The target is thiamine-monophosphate kinase from Clavibacter, or possibly one domain of it: MAVVTTPGTASTADPSDGGADGGDADAATLGSAGELATLARIVARLPDADSADVGPGDDCAVVRAPDGRFVITTDMMIEGPDFRLAWSTPHDLGRRAATSNLADVAAMGARPTALLVAIAAPAGTRVADLEALADGLREGCILQAPGCGVVGGDLSVSDALVITVTATGDLEGRDPVLRGAPAPAT

The starting design is a 67-residue minibinder: SKYERALRKLERIKKELEPYKHDPELKYLYKAVDRAIKTAKKNPDPEFAEWILNIIEDLVELYLKIR

Modelled complex:
Amino acid sequence: MAVVTTPGTASTADPSDGGADGGDADAATLGSAGELATLARIVARLPDADSADVGPGDDCAVVRAPDGRFVITTDMMIEGPDFRLAWSTPHDLGRRAATSNLADVAAMGARPTALLVAIAAPAGTRVADLEALADGLREGCILQAPGCGVVGGDLSVSDALVITVTATGDLEGRDPVLRGAPAPAT
Amino acid sequence: SKYERALRKLERIKKELEPYKHDPELKYLYKAVDRAIKTAKKNPDPEFAEWILNIIEDLVELYLKIR
């Protein structure tokens, strides 16, 4: 697998203290731990989707569409325009990212079935913060949409924290609820 | 019923949000609440309609929490 390496994040061991190093695991960053290891830690915290015949870990997921169709939506949250870490914890952001997408699916008249989660983050982002974000995503799914889960995702290094969630849902035979005015009776 | 209580709560929240429906951050919450109420009223299954409203209640709590 080709890994995008971020120059300048080479680990510099602090020689000053050899104490208990539980803090070193908590101090790991996306750049120092690498994208693959970090993604594995994130995925380990995310709920499985009951609708998935194939979940995360392959090139693609396989999600069932019981009534022959599904609703789909995506939303992007960008640090700066959409949120500020000075004002929101990573856990809060995970809850918002999940719940916002679940709400979009619900507004169409569907029950959420699966999420894809793509995260871009600065190399200096702590892995513990990304794990907290994953905990928030999990909590949103468990509390509001049990059986909905994350079926895949991606993690990349960037200059800003960006969280994109794509969600699917099952109409269960219902007509979708549309924003527009209904067609005139004829 | 639980549906009727949730609906009344969200109608109150919608009314409280109405002065902010053009606010850069709160306009999206206003729209989500308004849309969820409309979708719930159109749904003949009361349990599913209640669930729609519960998700929106959670979203409202998440938006209005200040770290």

The binder's second and third helices rest on a helical stretch of the target, from Arg95 to Ala107, and reach into nearby loops. Residues numbered up to 67 here are the binder's, and higher numbers are the target's. All structures and binding effects below are model predictions, with no experiment behind them.

## Positions 63 and 66

Are Tyr63→Glu and Ile66→Ala an upgrade in predicted binding? No, they are a sideways move. Tyr63 only grazes the target's Arg96, whereas Glu63 forms a salt bridge with it. Position 66 contributes little with either side chain. Lys65 gains a salt bridge to Asp92, but Phe48 and Asp58 lose some packing, so the effects may cancel. The starting design stays.

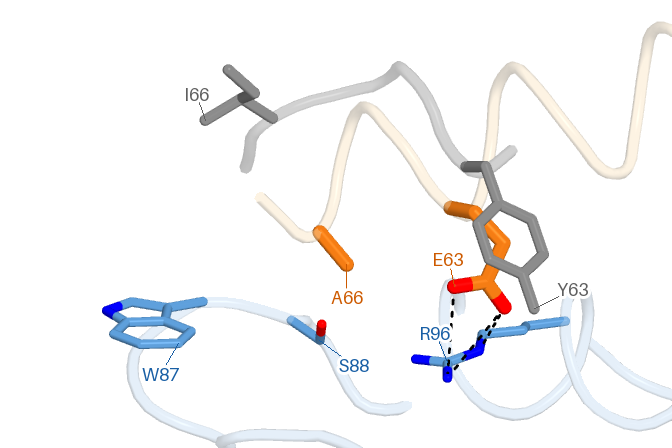
Tyr63→Glu and Ile66→Ala near Trp87, Ser88 and Arg96, with old side chains gray, new ones orange and target residues blue. Throughout, dashed lines are the polar contacts of just the one model drawn; the discussion ignores those that don't recur across predictions.

## Positions 56 and 59

Would Ile56→Lys and Leu59→Phe help or hurt the modelled interaction? They hurt, and are dropped. On the third helix, Ile56 packs against the target's Ala103, which Lys56 hardly reaches. Phe59 meets Thr99 and Ser100 just as leucine does. A charge beside a nonpolar patch or a bulkier ring could be responsible.

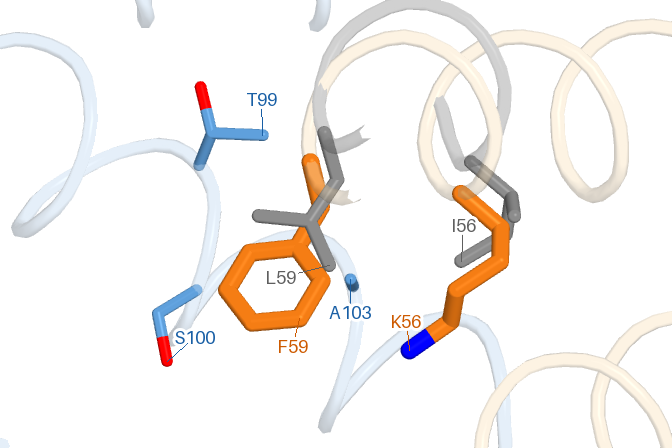
Ile56→Lys and Leu59→Phe beside Thr99, Ser100 and Ala103.

## Positions 51 and 52

How does predicted affinity change with Trp51→Tyr and Ile52→Leu? It rises, making this mutant the best design so far. Like tryptophan, Tyr51 lies against the target's Ala106 and Pro112 and hydrogen-bonds to the Gln144 backbone. Leu52 keeps isoleucine's contact with Ala106. These unchanged partners don't explain the gain, but the binder may settle differently: Lys42 now engages Pro176 and Val177, and Asn43 meets Arg174.

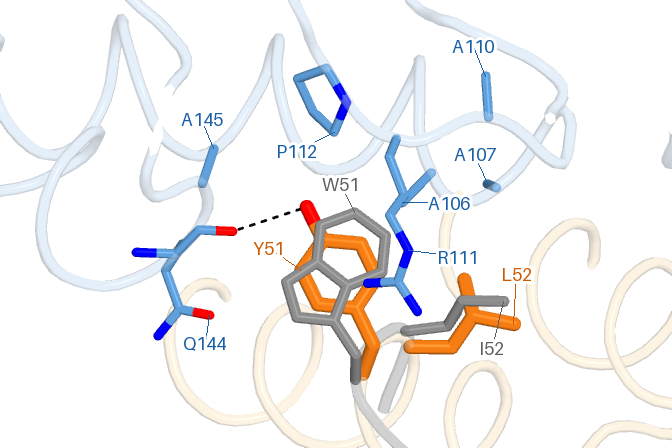
Trp51→Tyr and Ile52→Leu around Ala106, Pro112 and Gln144.

## Positions 32 and 59

Do Ala32→Thr and Leu59→Ala improve on the best design so far? Yes, they are a predicted upgrade, and both are kept. Ala32, on the second helix, barely reaches the target, while Thr32 packs on Ala103 and hydrogen-bonds to Asp104. Ala59 gives up leucine's packing on Thr99 and Ser100, yet Arg35 gains contact with Met108 and Ala36 with Ala107. The added hydroxyl, a closer fit, or both may account for the improvement.

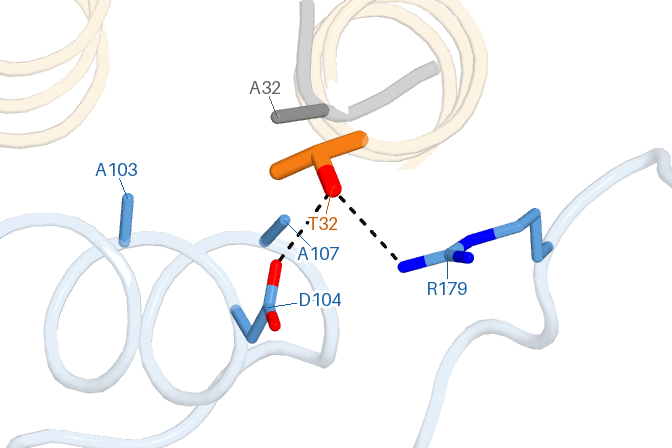
Ala32→Thr beside Ala103, Asp104 and Ala107.

## Positions 38 and 59

Would Lys38→Arg and Ala59→Glu help or hurt predicted binding? Neither, really, so they are not kept. Arg38 retains lysine's packing on the target's Val177 and adds hydrogen bonds to the backbone of Leu178 and Arg179. Glu59 restores contact with Thr99 and Ser100. The cost of taking polar groups out of water may offset these additions.

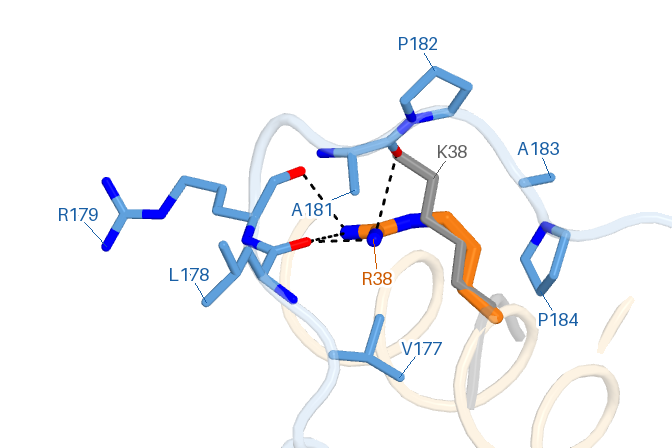
Lys38→Arg near Val177, Leu178 and Arg179.

## Positions 66 and 67

What do Ile66→Asp and Arg67→Leu do to predicted affinity? It holds steady, and the mutant is set aside. In the binder's tail, Ile66 by now packs on the target's Asp92, Leu93 and Arg96. Asp66 instead hydrogen-bonds to Ser88 and pairs with Arg96, but sits near the like-charged Asp92, plausibly an even trade. Neither residue at 67 makes lasting contact in this comparison.

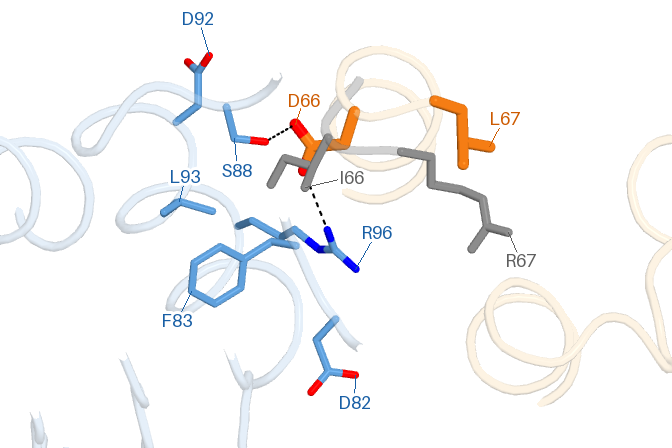
Ile66→Asp and Arg67→Leu near Ser88, Asp92, Leu93 and Arg96.

## Positions 52 and 65

Are Leu52→Lys and Lys65→Phe an upgrade? No, they are a steep predicted downgrade, and are discarded. The mutant has no reliable bound arrangement, so only the old contacts offer clues. Lysine brings a charge to where Leu52 rests on the target's nonpolar Ala106, and phenylalanine cannot replace the salt bridge from Lys65 to Asp92. Either could be costly.

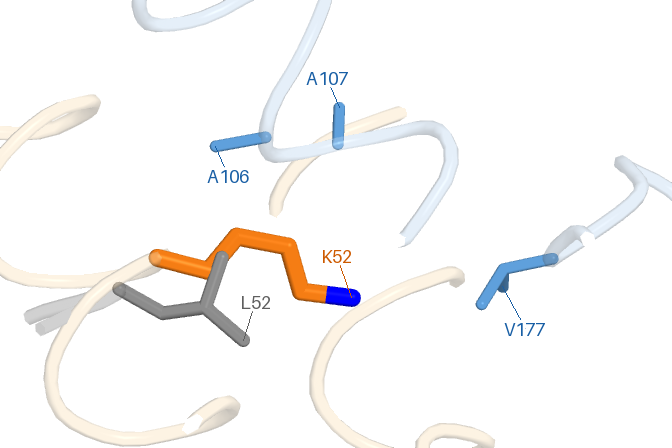
Leu52→Lys near Ala106, Ala107 and Val177.

## Positions 58 and 65

Would Asp58→Glu and Lys65→Arg help or hurt the modelled interaction? They make little difference, and are not adopted. Both swaps preserve charge, so Glu58 still pairs with the target's Arg95 and Arg65 with Asp92. A hydrogen bond to Thr99 and the packing on Asp92 disappear, suggesting that charge matters more here than exact shape.

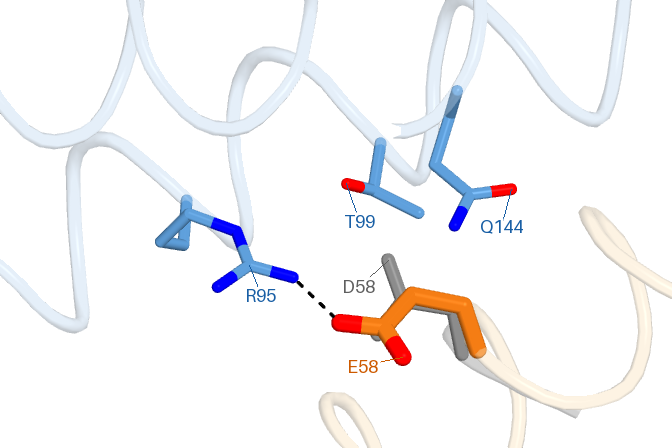
Asp58→Glu beside Arg95, Thr99 and Gln144.

## Positions 25 and 28

How does predicted affinity respond to Glu25→Lys and Tyr28→Lys? It rises, and this becomes the best design so far. Tyr28, on the second helix, has no stable partner, but Lys28 forms salt bridges with the target's Asp75 and Asp104. Loop position 25 merely brushes Pro81 before and after. The new bridges are the likeliest cause, though the extra positive charge at 25 may also suit this acidic region.

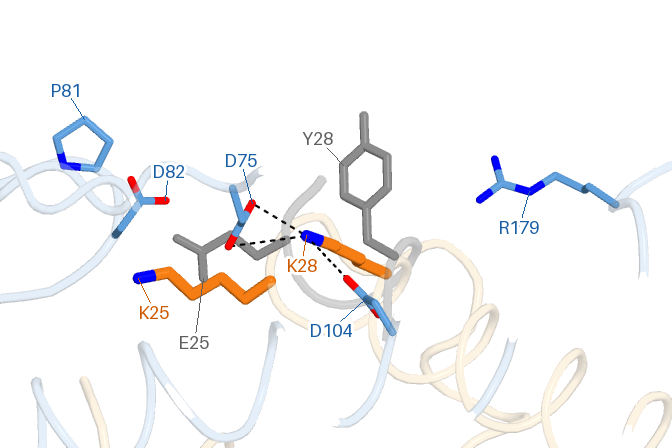
Glu25→Lys and Tyr28→Lys near Asp75, Pro81, Asp82 and Asp104.

## Positions 2 and 21

Do Lys2→Arg and Lys21→Arg improve predicted binding? No, it stays level, and the lysines remain. These positions, in the first helix and the following loop, have no lasting contact with the target either way, and their charge is unchanged. Lys38 loses its packing on Val177 without evident cost.

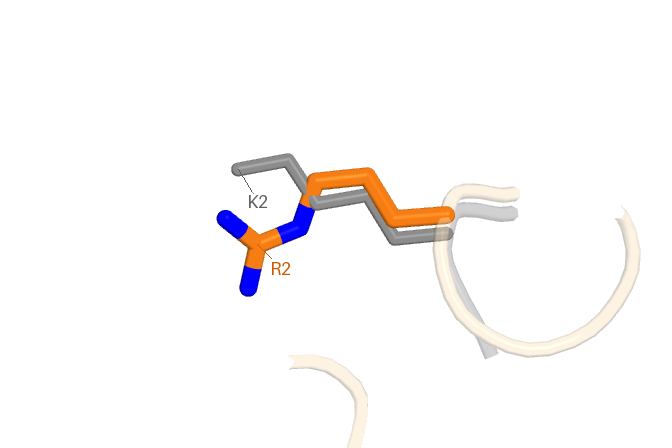
Lys2→Arg, with no target residue close enough to draw.

## Positions 23 and 63

Would Asp23→His and Tyr63→Glu help or hurt? Neither, according to the prediction, so both are dropped. Loop position 23 engages nothing on the target with either residue. Tyr63 now packs on Arg96 and Ser100, and glutamate exchanges that for a salt bridge to Arg96, while Ile66 slips off Leu93. Packing and charge pairing seem to be worth about the same here.

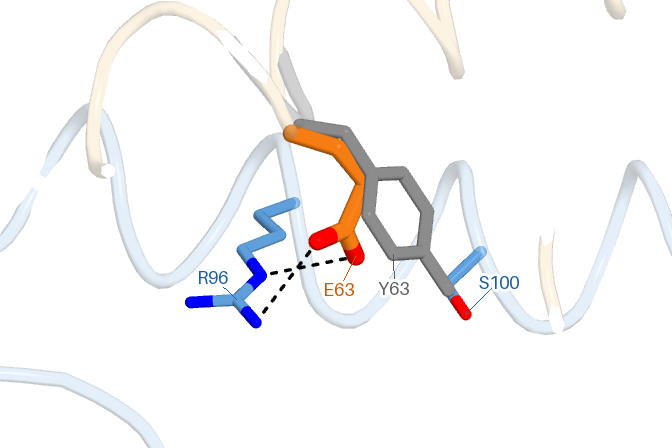
Tyr63→Glu beside Arg96 and Ser100.

## Positions 36 and 45

What happens to predicted affinity with Ala36→Arg and Asp45→Arg? It falls sharply, and the mutant is rejected. No dependable placement on the target emerges. Ala36 sits against the target's Ala107, probably leaving no room for a long, charged side chain. Asp45 lies at the edge of Arg174, where another arginine could be repelled. The two effects cannot be separated.

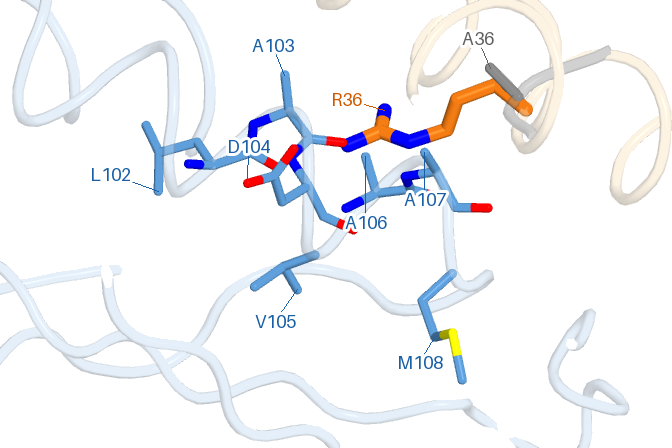
Ala36→Arg, overlaid on the earlier design's pose, beside target residues Leu102 to Met108.

## Positions 22 and 31

Are His22→Asn and Lys31→Arg an upgrade in modelled binding? No, they amount to a draw, and are not carried forward. Loop position 22 has no steady partner in either form. Arg31, like lysine, holds a positive charge near the target's Arg179, so any repulsion presumably persists. Asn43 also loses its hydrogen bond to the Asp175 backbone.

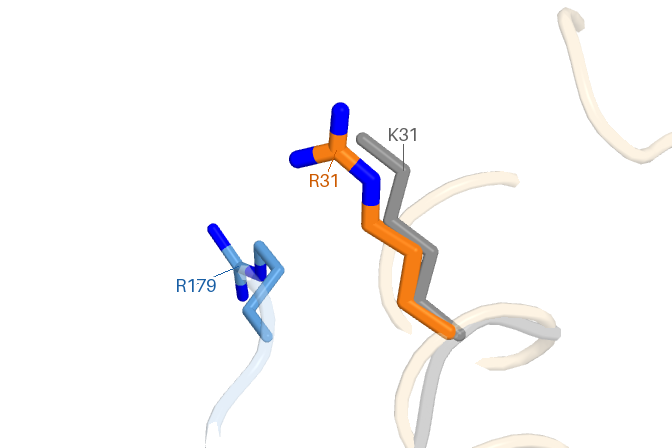
Lys31→Arg next to Arg179.

## Positions 28 and 43

Would Lys28→Tyr and Asn43→Ala help or hurt predicted binding? They hurt, and the best design so far stands. Tyr28 forfeits the salt bridges to the target's Asp75 and Asp104. Ala43 loses asparagine's packing on Arg174 and its hydrogen bond to the Asp175 backbone. The drop fits a role for Lys28, although the losses at 43 may share the blame.

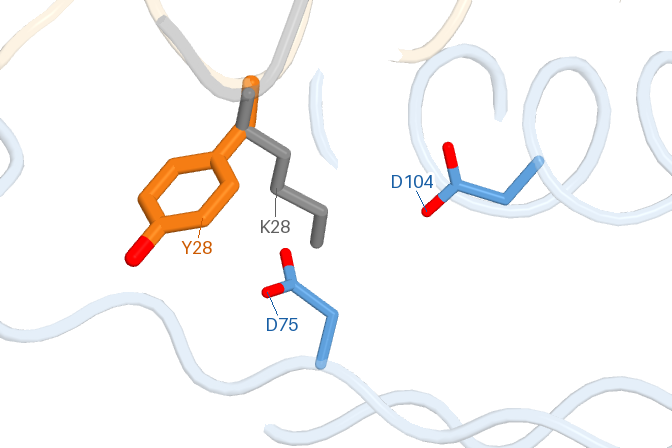
Lys28→Tyr beside Asp75 and Asp104.

## Positions 38 and 63

How does predicted affinity change with Lys38→Arg and Tyr63→Glu? It hardly moves, and neither swap is kept. Arg38 packs on the target's Val177 as lysine does, this time without backbone hydrogen bonds. Glu63 again trades packing for a salt bridge to Arg96, while Phe48 and Ile66 lose some contacts.

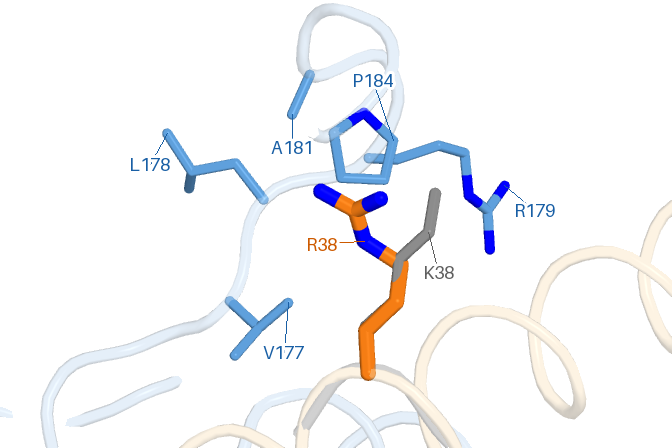
Lys38→Arg near Val177, Leu178 and Arg179.

## What the target asks of a binder

The best design overall carries Glu25→Lys, Tyr28→Lys, Ala32→Thr, Trp51→Tyr, Ile52→Leu and Leu59→Ala. It has a confidently modelled interface and is predicted to bind far better than the start: SKYERALRKLERIKKELEPYKHDPKLKKLYKTVDRAIKTAKKNPDPEFAEYLLNIIEDAVELYLKIR

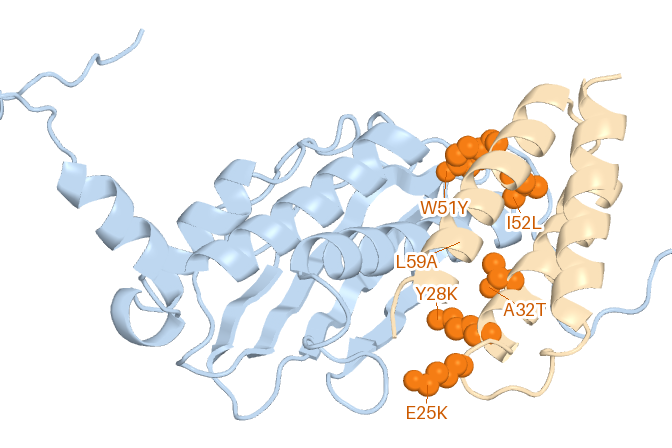
The final complex, with the target pale blue, the binder pale orange and side chains that differ from the start as orange spheres.

The predictions favor a nonpolar center, with the binder's Phe48, Tyr51, Leu52 and Ile55 covering the target's Leu102, Ala103, Ala106 and the loop through Pro112, and a small Ala36 against Ala107. Around it they favor matched polar partners: Lys28 for Asp75 and Asp104, Thr32 for Asp104, an acid at 58 for Arg95 and a base at 65 for Asp92. Arg35, Thr39 and Asn43 add hydrogen bonds to the target's backbone. Positions 38, 63 and 66 tolerate the alternatives tried, and alanine suffices at 59.

Since the swaps come in pairs, individual credit remains an inference. With that caution, the predictions argue against long, charged side chains at 36, 52 and 56, and against removing the positive charge at 28 or 65. Nor does an added salt bridge guarantee a predicted gain, especially when it replaces packing.